# Fitting a nanobody to an SHS2 domain

A β-strand surface poses a mixed chemical problem: backbone groups need hydrogen-bond partners, oily side chains favor burial, and nearby charges need water or an opposite charge. Here that surface belonged to an SHS2 domain-containing protein from Synergistales, and the binder was a nanobody, numbered sequentially along its chain. Nothing was measured in a lab; every structure and outcome came from computer prediction.

Target: MAWRLLEHTADAGFEAEADTLAEVFLDAAEAFLFLAAGLTPGDFPGSGEKSELFLSSPDGEELAVSWLNELLFLAETRSVFFLPVKVTVSLSPPAIAASGRTVPLNGRVLSVKAATYGGLVLRTSPRPFLRMILDL

Starting nanobody: QVQLQESGGGLVQAGGSLRLSCAASGRTFSNFTFAWFRQTPGKEREFVAAIFDKYDDTLYADSVKGRLTISRGNAKNTVSLQMNVLKPDDTAVYYCAALDSYYRSGFDYWGQGTQVTVSS

Predicted complex (target, then binder):
Amino acid sequence: MAWRLLEHTADAGFEAEADTLAEVFLDAAEAFLFLAAGLTPGDFPGSGEKSELFLSSPDGEELAVSWLNELLFLAETRSVFFLPVKVTVSLSPPAIAASGRTVPLNGRVLSVKAATYGGLVLRTSPRPFLRMILDL
Amino acid sequence: QVQLQESGGGLVQAGGSLRLSCAASGRTFSNFTFAWFRQTPGKEREFVAAIFDKYDDTLYADSVKGRLTISRGNAKNTVSLQMNVLKPDDTAVYYCAALDSYYRSGFDYWGQGTQVTVSS
């Protein structure tokens, strides 16, 4: 698949690599949901409530961190997990528009406190790639 | 309370142009992001274009890049979508949406939609 958990580290994190930056951001959200709550795409039924998410940032690294921290914000303030289904993303200027589905937290406790800049790698060549460490 | 009203839809020949407008009323819009979405029968609503509050940065879906242009009006309570070189696949109901632009603050405002029909 397009993302994997980081090995050989005390920190929780993931790497995502794909043919497009949009796919990398989709994969990052999947990785976040798995690390934060053990969720997979199968936990988001097609009949789930639809939602949209829009962000802009001064640079691509901040966009990546803000992307995952917004998913965390939704869980903390709206008691929902958001799985993006379609993403439009640019680094010139850095911005993202996503549509997807939500499911209720249903009493789940989040394992993640924040997405961080520590060890962050975001690149567009030779293939779009994101590595990120999460604060548990 | 924020209310959004779209206008400018209609029937146009392929290759033609239309200009959609969205007027917002209620609260002051100094820091809102606006977006256009579209939906065809039997399909899910899709993102078309956005204009962000900060520096009026724009973002376009790949399917419309170079053909559609979103812009904010002088009074900042209107946005428009200039639609050029229209294709039959652009036929849809177009919706204007407004979001709290600084953060995803948790409210969405949507217009009623305006029909665009592109004949071949």
């Amino acid at each position: 698949m397009a993302w994997r958990l980081l090995e050989h580290t005390a920190d929780a994190g993931f790497e995502a690599e794909a043919d497009t930056l949009a796919e990398v951001f989709l994969d990052a959200a999947e990785a976040f949901l798995f690390l934060a709550a053990g969720l997979t795409p199968g936990d988001f039924p097609g009949s789930g409530e639809k939602s949209e998410l829009f962000l802009s940032s001064p640079d691509g690294e901040e966009l990546a961190v803000s992307w995952l921290n917004e998913l965390l914000f939704l869980a903390e303030t709206r008691s929902v997990f958001f799985l993006p289904v379609k993403v439009t993303v640019s680094l010139s200027p850095p911005a993202i528009a996503a549509s997807g589905r939500t499911v209720p937290l249903n009493g789940r406790v989040l394992s993640v406190k924040a997405a961080t800049y520590g060890g962050l790698v975001l690149r567009t060549s030779p293939r779009p790639f994101l590595r990120m460490i999460l604060d548990l | 309370q924020v209310q959004l009203q779209e206008s400018g839809g209609g029937l146009v020949q392929a290759g033609g142009s239309l200009r959609l407008s969205c007027a917002a009323s209620g609260r002051t819009f100094s820091n809102f992001t606006f977006a256009w979405f579209r939906q065809t029968p039997g399909k899910e609503r899709e993102f078309v274009a956005a204009i962000f509050d900060k520096y009026d940065d724009t973002l376009y879906a790949d399917s419309v890049k170079g053909r559609l242009t979103i812009s904010r009006g002088n009074a900042k309570n209107t946005v428009s979508l200039q639609m050029n070189v229209l294709k039959p696949d652009d036929t849809a109901v177009y919706y204007c949406a407004a979001l709290d632009s600084y953060y995803r603050s948790g409210f969405d405002y949507w217009g009623q939609g305006t029909q665009v029909t592109v004949s071949s």

Initially, the binder's framework and its first two binding loops, CDR1 and CDR2, lay against the target's strands around F54, while CDR3 reached helical target E70. Each step altered the incumbent, the best binder so far.

## 1. Positions 104 and 105

The CDR3 swaps were R to V at position 104 and S to Y at position 105. R104 had rested on target E70, and S105 had grazed target R78. The predicted verdict was an improvement, giving a new incumbent.

V104 formed a backbone hydrogen bond with target F54 and touched L55 and E70. Y105 hydrogen-bonded to target S51 and contacted L74, F82 and T102. Strand pairing and added burial probably helped, though neither swap was isolated.

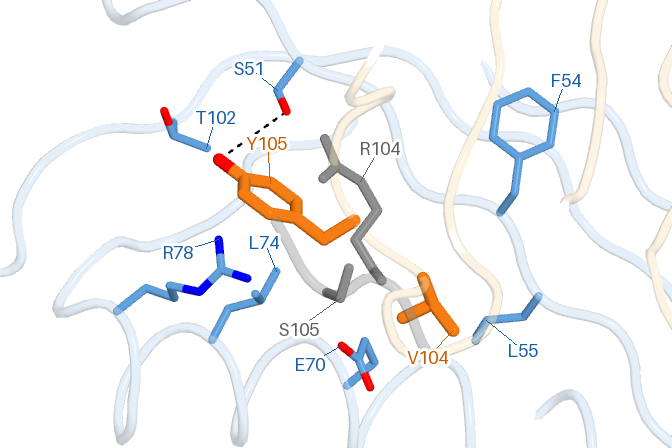
R104V and S105Y near target S51, F54 and L74, with old side chains gray (overlaid on the new pose), new ones orange and target residues blue. Throughout, dashed lines are the polar contacts of just the one model drawn; the text goes by what most predictions agree on, which may be fewer bonds.

## 2. Position 102

Next came Y to R at position 102, a CDR3 site without steady target contact. With arginine in place, the binder was predicted to outbind the incumbent, and replaced it.

R102 also lacked steady contact. Binder V104 gained contact with target L53, suggesting an indirect effect on the loop.

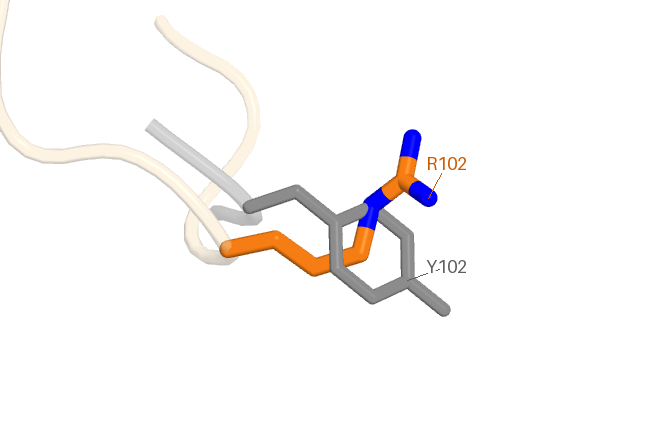
Y102R, with no target residue close enough to draw.

## 3. Positions 101 and 103

The swaps were S to R at position 101 and Y to R at position 103, both CDR3 sites without lasting target contact. Modelled association deteriorated sharply.

Neither arginine found a partner, so contacts did not explain the loss. Three consecutive positive charges may have disturbed the loop.

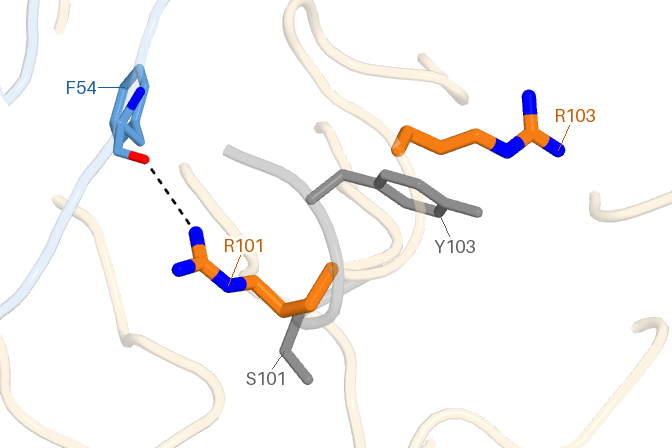
S101R and Y103R near target F54.

## 4. Position 103

Y to R at position 103 was then tried alone, again replacing a tyrosine with no steady partner. Predicted binding deteriorated.

R103 sat near target R78, suggesting repulsion. The milder loss implied that R101 had added to the previous step's damage.

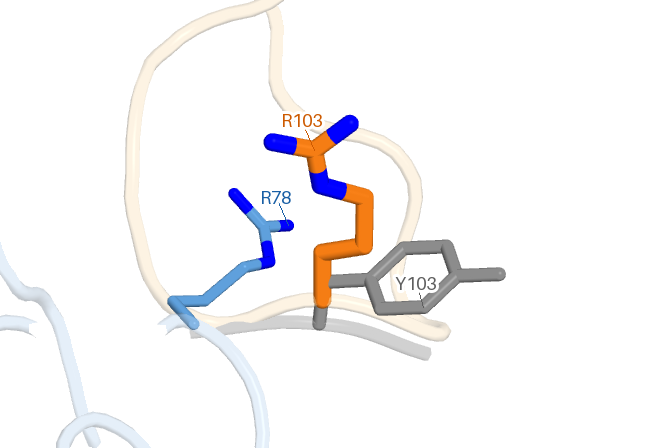
Y103R beside target R78.

## 5. Positions 52 and 106

Consider F to N at position 52, in CDR2, with G to R at position 106, in CDR3. Binder F52 had covered target F54, L55, S56 and A95; G106 had paired with target E52's backbone. Predicted affinity rose, and this became the incumbent.

N52 touched only target F54, while R106 lay on target L53, near R78's like charge. The backbone pairing slid by one residue: binder Y105 now bonded to target F54, and binder F107 to target E52. This rearrangement may have outweighed the lost aromatic packing.

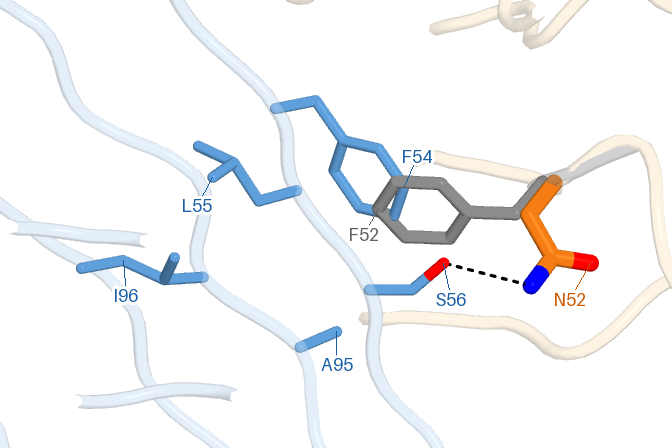
F52N near target F54, L55, S56 and A95.

## 6. Positions 59 and 99

The swaps were L to R at position 59 and L to S at position 99. In CDR2, L59 had contacted target F54, T88, S90, A95, I96 and A97; in CDR3, L99 had only brushed F54. The prediction was a severe setback.

No reliable pose emerged. Placing charge on a largely nonpolar patch was one plausible cause.

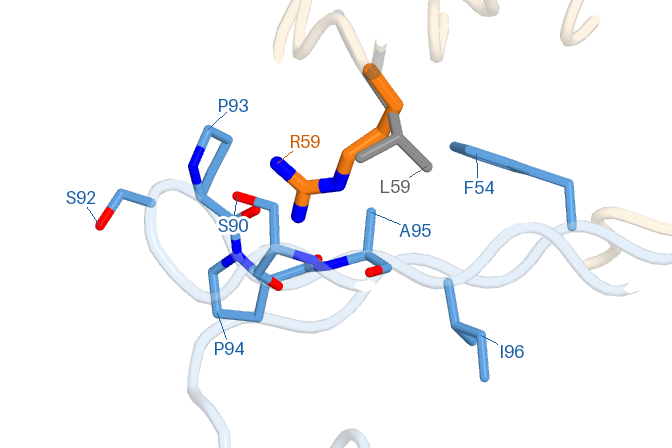
L59R overlaid on the earlier pose, near target F54, S90 and A95.

## 7. Positions 50 and 105

Next were A to W at position 50, in CDR2, and Y to W at position 105. A50 had touched target F54, and Y105 had met F54, L55 and E70. With both in place, the binder was predicted to fall far below the incumbent.

The model could not place it confidently. Either tryptophan might have crowded the interface, particularly the one replacing alanine.

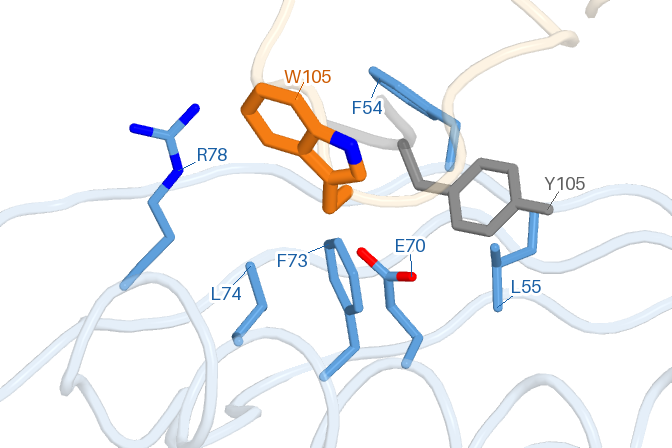
Y105W near target F54, L55 and E70.

## 8. Positions 105 and 106

The swaps were Y to I at position 105, which paired with target F54, and R to P at position 106, which rested on target L53. Modelled association held, and the incumbent stayed.

I105 kept the backbone bond, P106 touched target L53, L74 and R78, and binder D108 gained a salt bridge to R78. Main-chain pairing evidently needed no aromatic ring at 105.

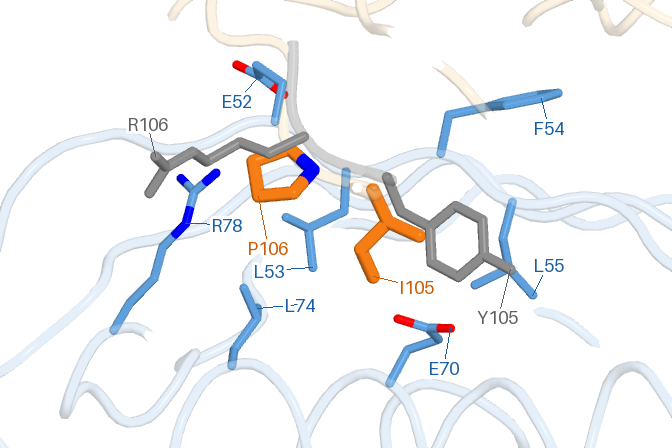
Y105I and R106P near target L53, F54, L74 and R78.

## 9. Positions 52 and 106

This step combined N to F at position 52 and R to S at position 106, whose old residues had touched target F54 and L53 respectively. Predicted binding weakened.

Binder F52 regained its broad packing, but the backbone bonds reverted to binder positions 104 and 106. Returning to the older alignment may have been costly.

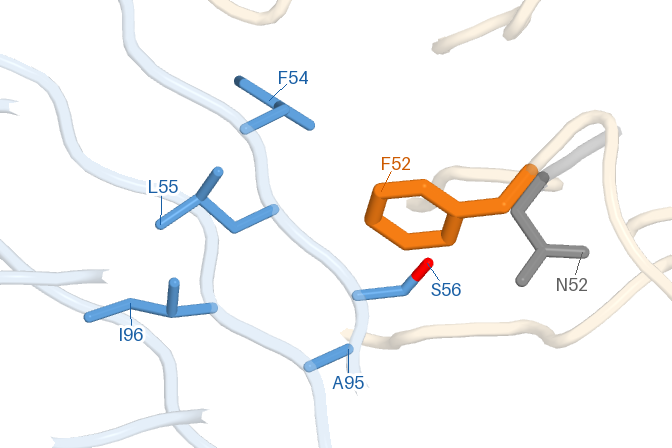
N52F near target F54, L55, S56 and A95.

## 10. Positions 105 and 106

Consider Y to F at position 105 and R to N at position 106, previously against target F54 and L53 respectively. Expected affinity was essentially unchanged, leaving the incumbent in place.

F105 moved to target S51, L74, R78 and F82, while N106 hydrogen-bonded to target E52's backbone. The older alignment had returned without penalty, so alignment alone could not explain step 9.

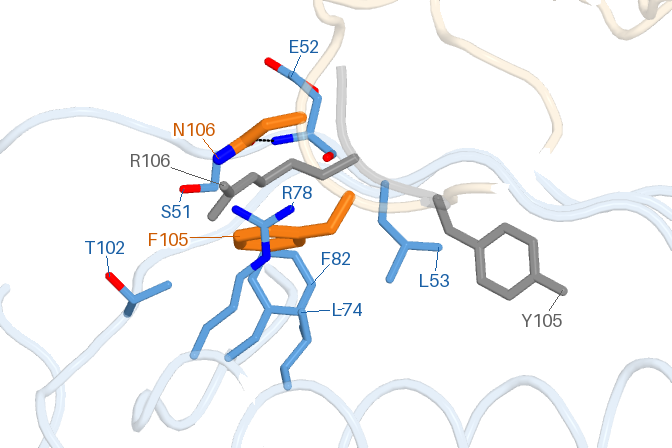
Y105F and R106N near target S51, E52, L74 and F82.

## 11. Positions 59 and 99

The swaps were L to E at position 59, on the patch around target A95, and L to I at position 99, at the fringe of target F54. The computed result was a major setback.

No trustworthy pose was found. Both charges at 59 had now fared badly, suggesting costly burial, though always alongside a swap at 99.

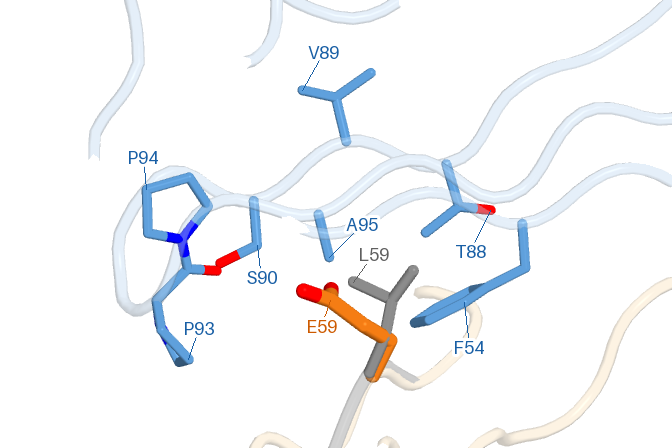
L59E overlaid on the earlier pose, near target F54, T88 and A95.

## 12. Positions 99 and 106

Next came L to S at position 99, which skimmed target F54, and R to N at position 106, which touched target L53. The variant was predicted to underperform the incumbent.

The pose shifted, S99 had no steady contact, and binder Y105 lost its backbone bond. Since N106 had been tolerated in step 10, suspicion fell on losing L99, perhaps a support for the loop.

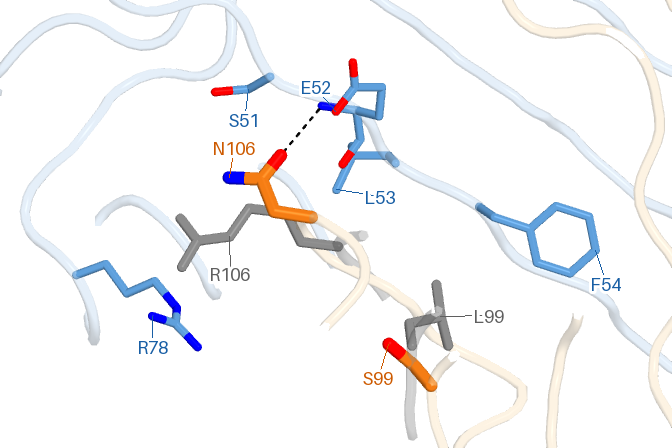
L99S and R106N near target E52, L53 and F54.

## 13. Positions 99 and 105

Here L to S at position 99 accompanied Y to R at position 105. L99 had grazed target F54, and Y105 had met F54, L55 and E70. Modelled association deteriorated greatly.

R105 retained those contacts and added a salt bridge to target E70, so interface contacts poorly explained the loss. S99 was again suspect.

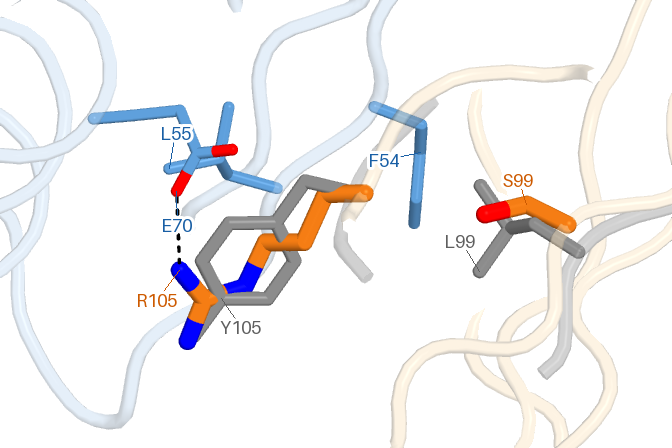
L99S and Y105R near target F54, L55 and E70.

## 14. Positions 59 and 105

The swaps were L to A at position 59, spanning the target's strands, and Y to M at position 105, against target F54, L55 and E70. Predicted binding fell steeply.

M105 preserved tyrosine's contacts, whereas A59 scarcely reached target F54 and A95. Lost hydrophobic coverage at 59 was the likelier cause.

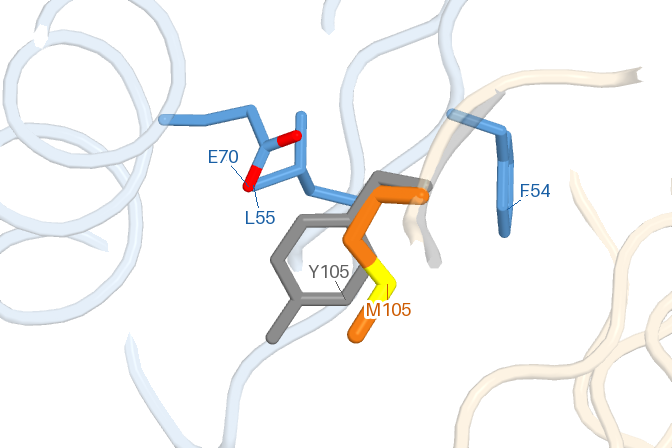
Y105M near target F54, L55 and E70.

## 15. Positions 99 and 101

Consider L to S at position 99, which brushed target F54, and S to R at position 101, which had no regular partner. Expected affinity was much lower.

The pose became uncertain. Both swaps had featured in earlier losses, and both might have unsettled CDR3.

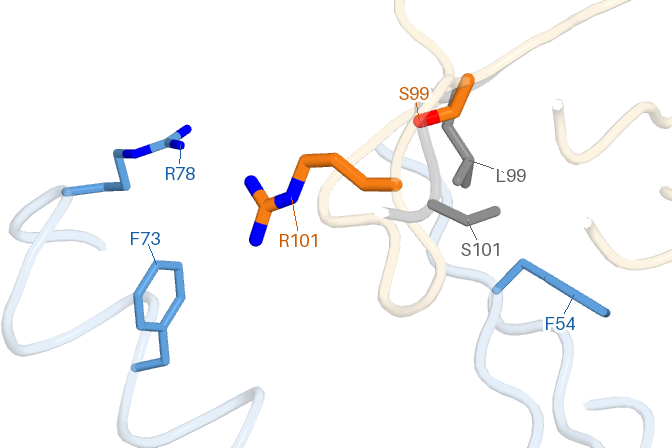
L99S and S101R near target F54, F73 and R78.

## 16. Positions 52 and 105

The swaps were N to F at position 52 and Y to R at position 105; both old residues had contacted target F54. The predicted change was neutral, and the incumbent remained.

Binder F52 spread over target F54, S56, P93 and A95, and R105 again formed a salt bridge with target E70. Tolerance of R105 here further implicated S99 in step 13.

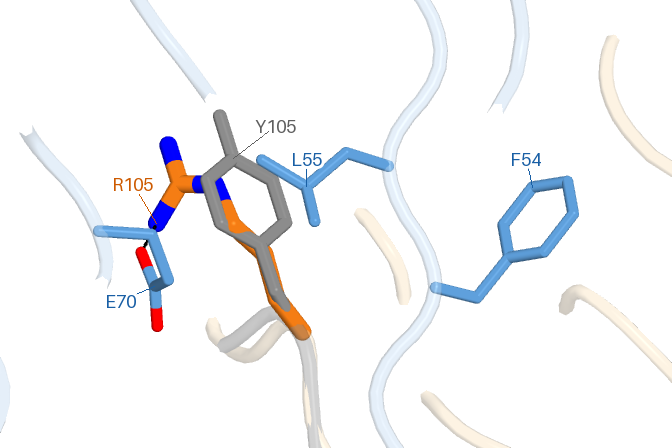
Y105R near target F54, L55 and E70.

## 17. Positions 50 and 106

Next were A to D at position 50, against target F54, and R to K at position 106, against target L53. With these in place, the modelled binder trailed the incumbent badly.

No dependable pose resulted. Since lysine conserved the charge, burying aspartate beside an aromatic ring seemed the likelier problem.

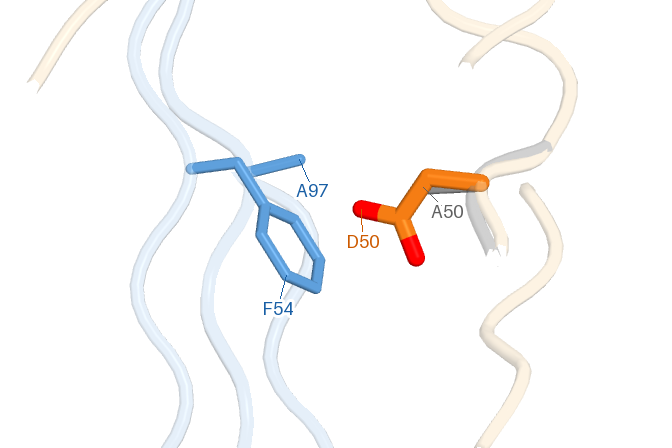
A50D overlaid on the earlier pose, near target F54 and A97.

## 18. Positions 33 and 107

The swaps were T to V at position 33, in CDR1, and F to H at position 107, in CDR3. T33 had touched target F54; F107 had paired with target E52's backbone and lain across E52, L53 and F54. Predicted association deteriorated severely.

V33 kept its contact, but H107 had no steady partner and binder Y105 also disengaged. The more polar histidine probably failed to anchor the loop.

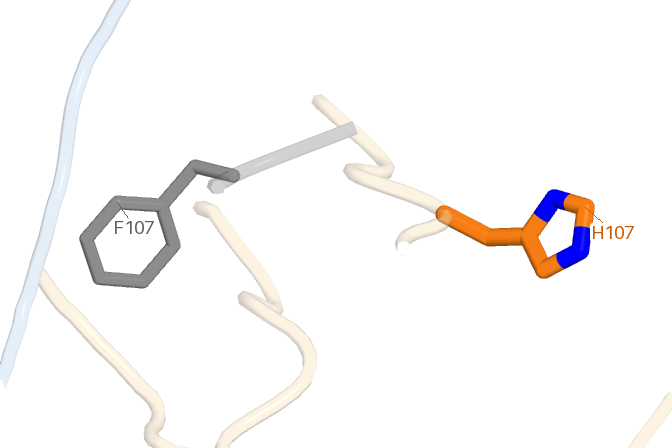
F107H, with the old binder overlaid on the new pose and no target residue close enough to draw.

## What the target favored

The best design came from step 5, carrying N52, R102, V104, Y105 and R106. Its interface was confidently modelled, and its predicted binding far exceeded the starting nanobody's.

Final nanobody: QVQLQESGGGLVQAGGSLRLSCAASGRTFSNFTFAWFRQTPGKEREFVAAINDKYDDTLYADSVKGRLTISRGNAKNTVSLQMNVLKPDDTAVYYCAALDSRYVYRFDYWGQGTQVTVSS

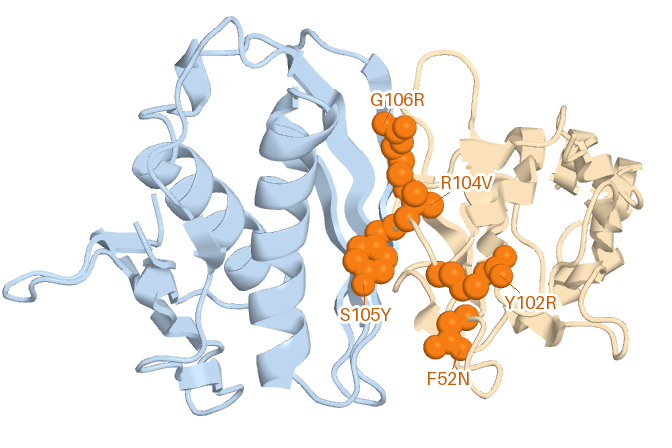
The final complex, with the target pale blue, the binder pale orange and side chains differing from the start as orange spheres.

The predictions favored CDR3 backbone pairing with target E52 and F54, here through binder F107 and Y105. Around target F54, they favored small A50, hydrophobic L59 and aromatic F107 on the binder, with L99 retained despite its slight contact. These preferences were inferred from paired swaps. The binder's framework added F47 against target T88 and A97, and a salt bridge from R45 to target E52.

Binder positions 52, 105 and 106 accepted varied side chains in some combinations. The predictions argued against bulk or charge at binder position 50, charge or shrinkage at 59, replacing L99 or F107, and arginine at 101 or 103.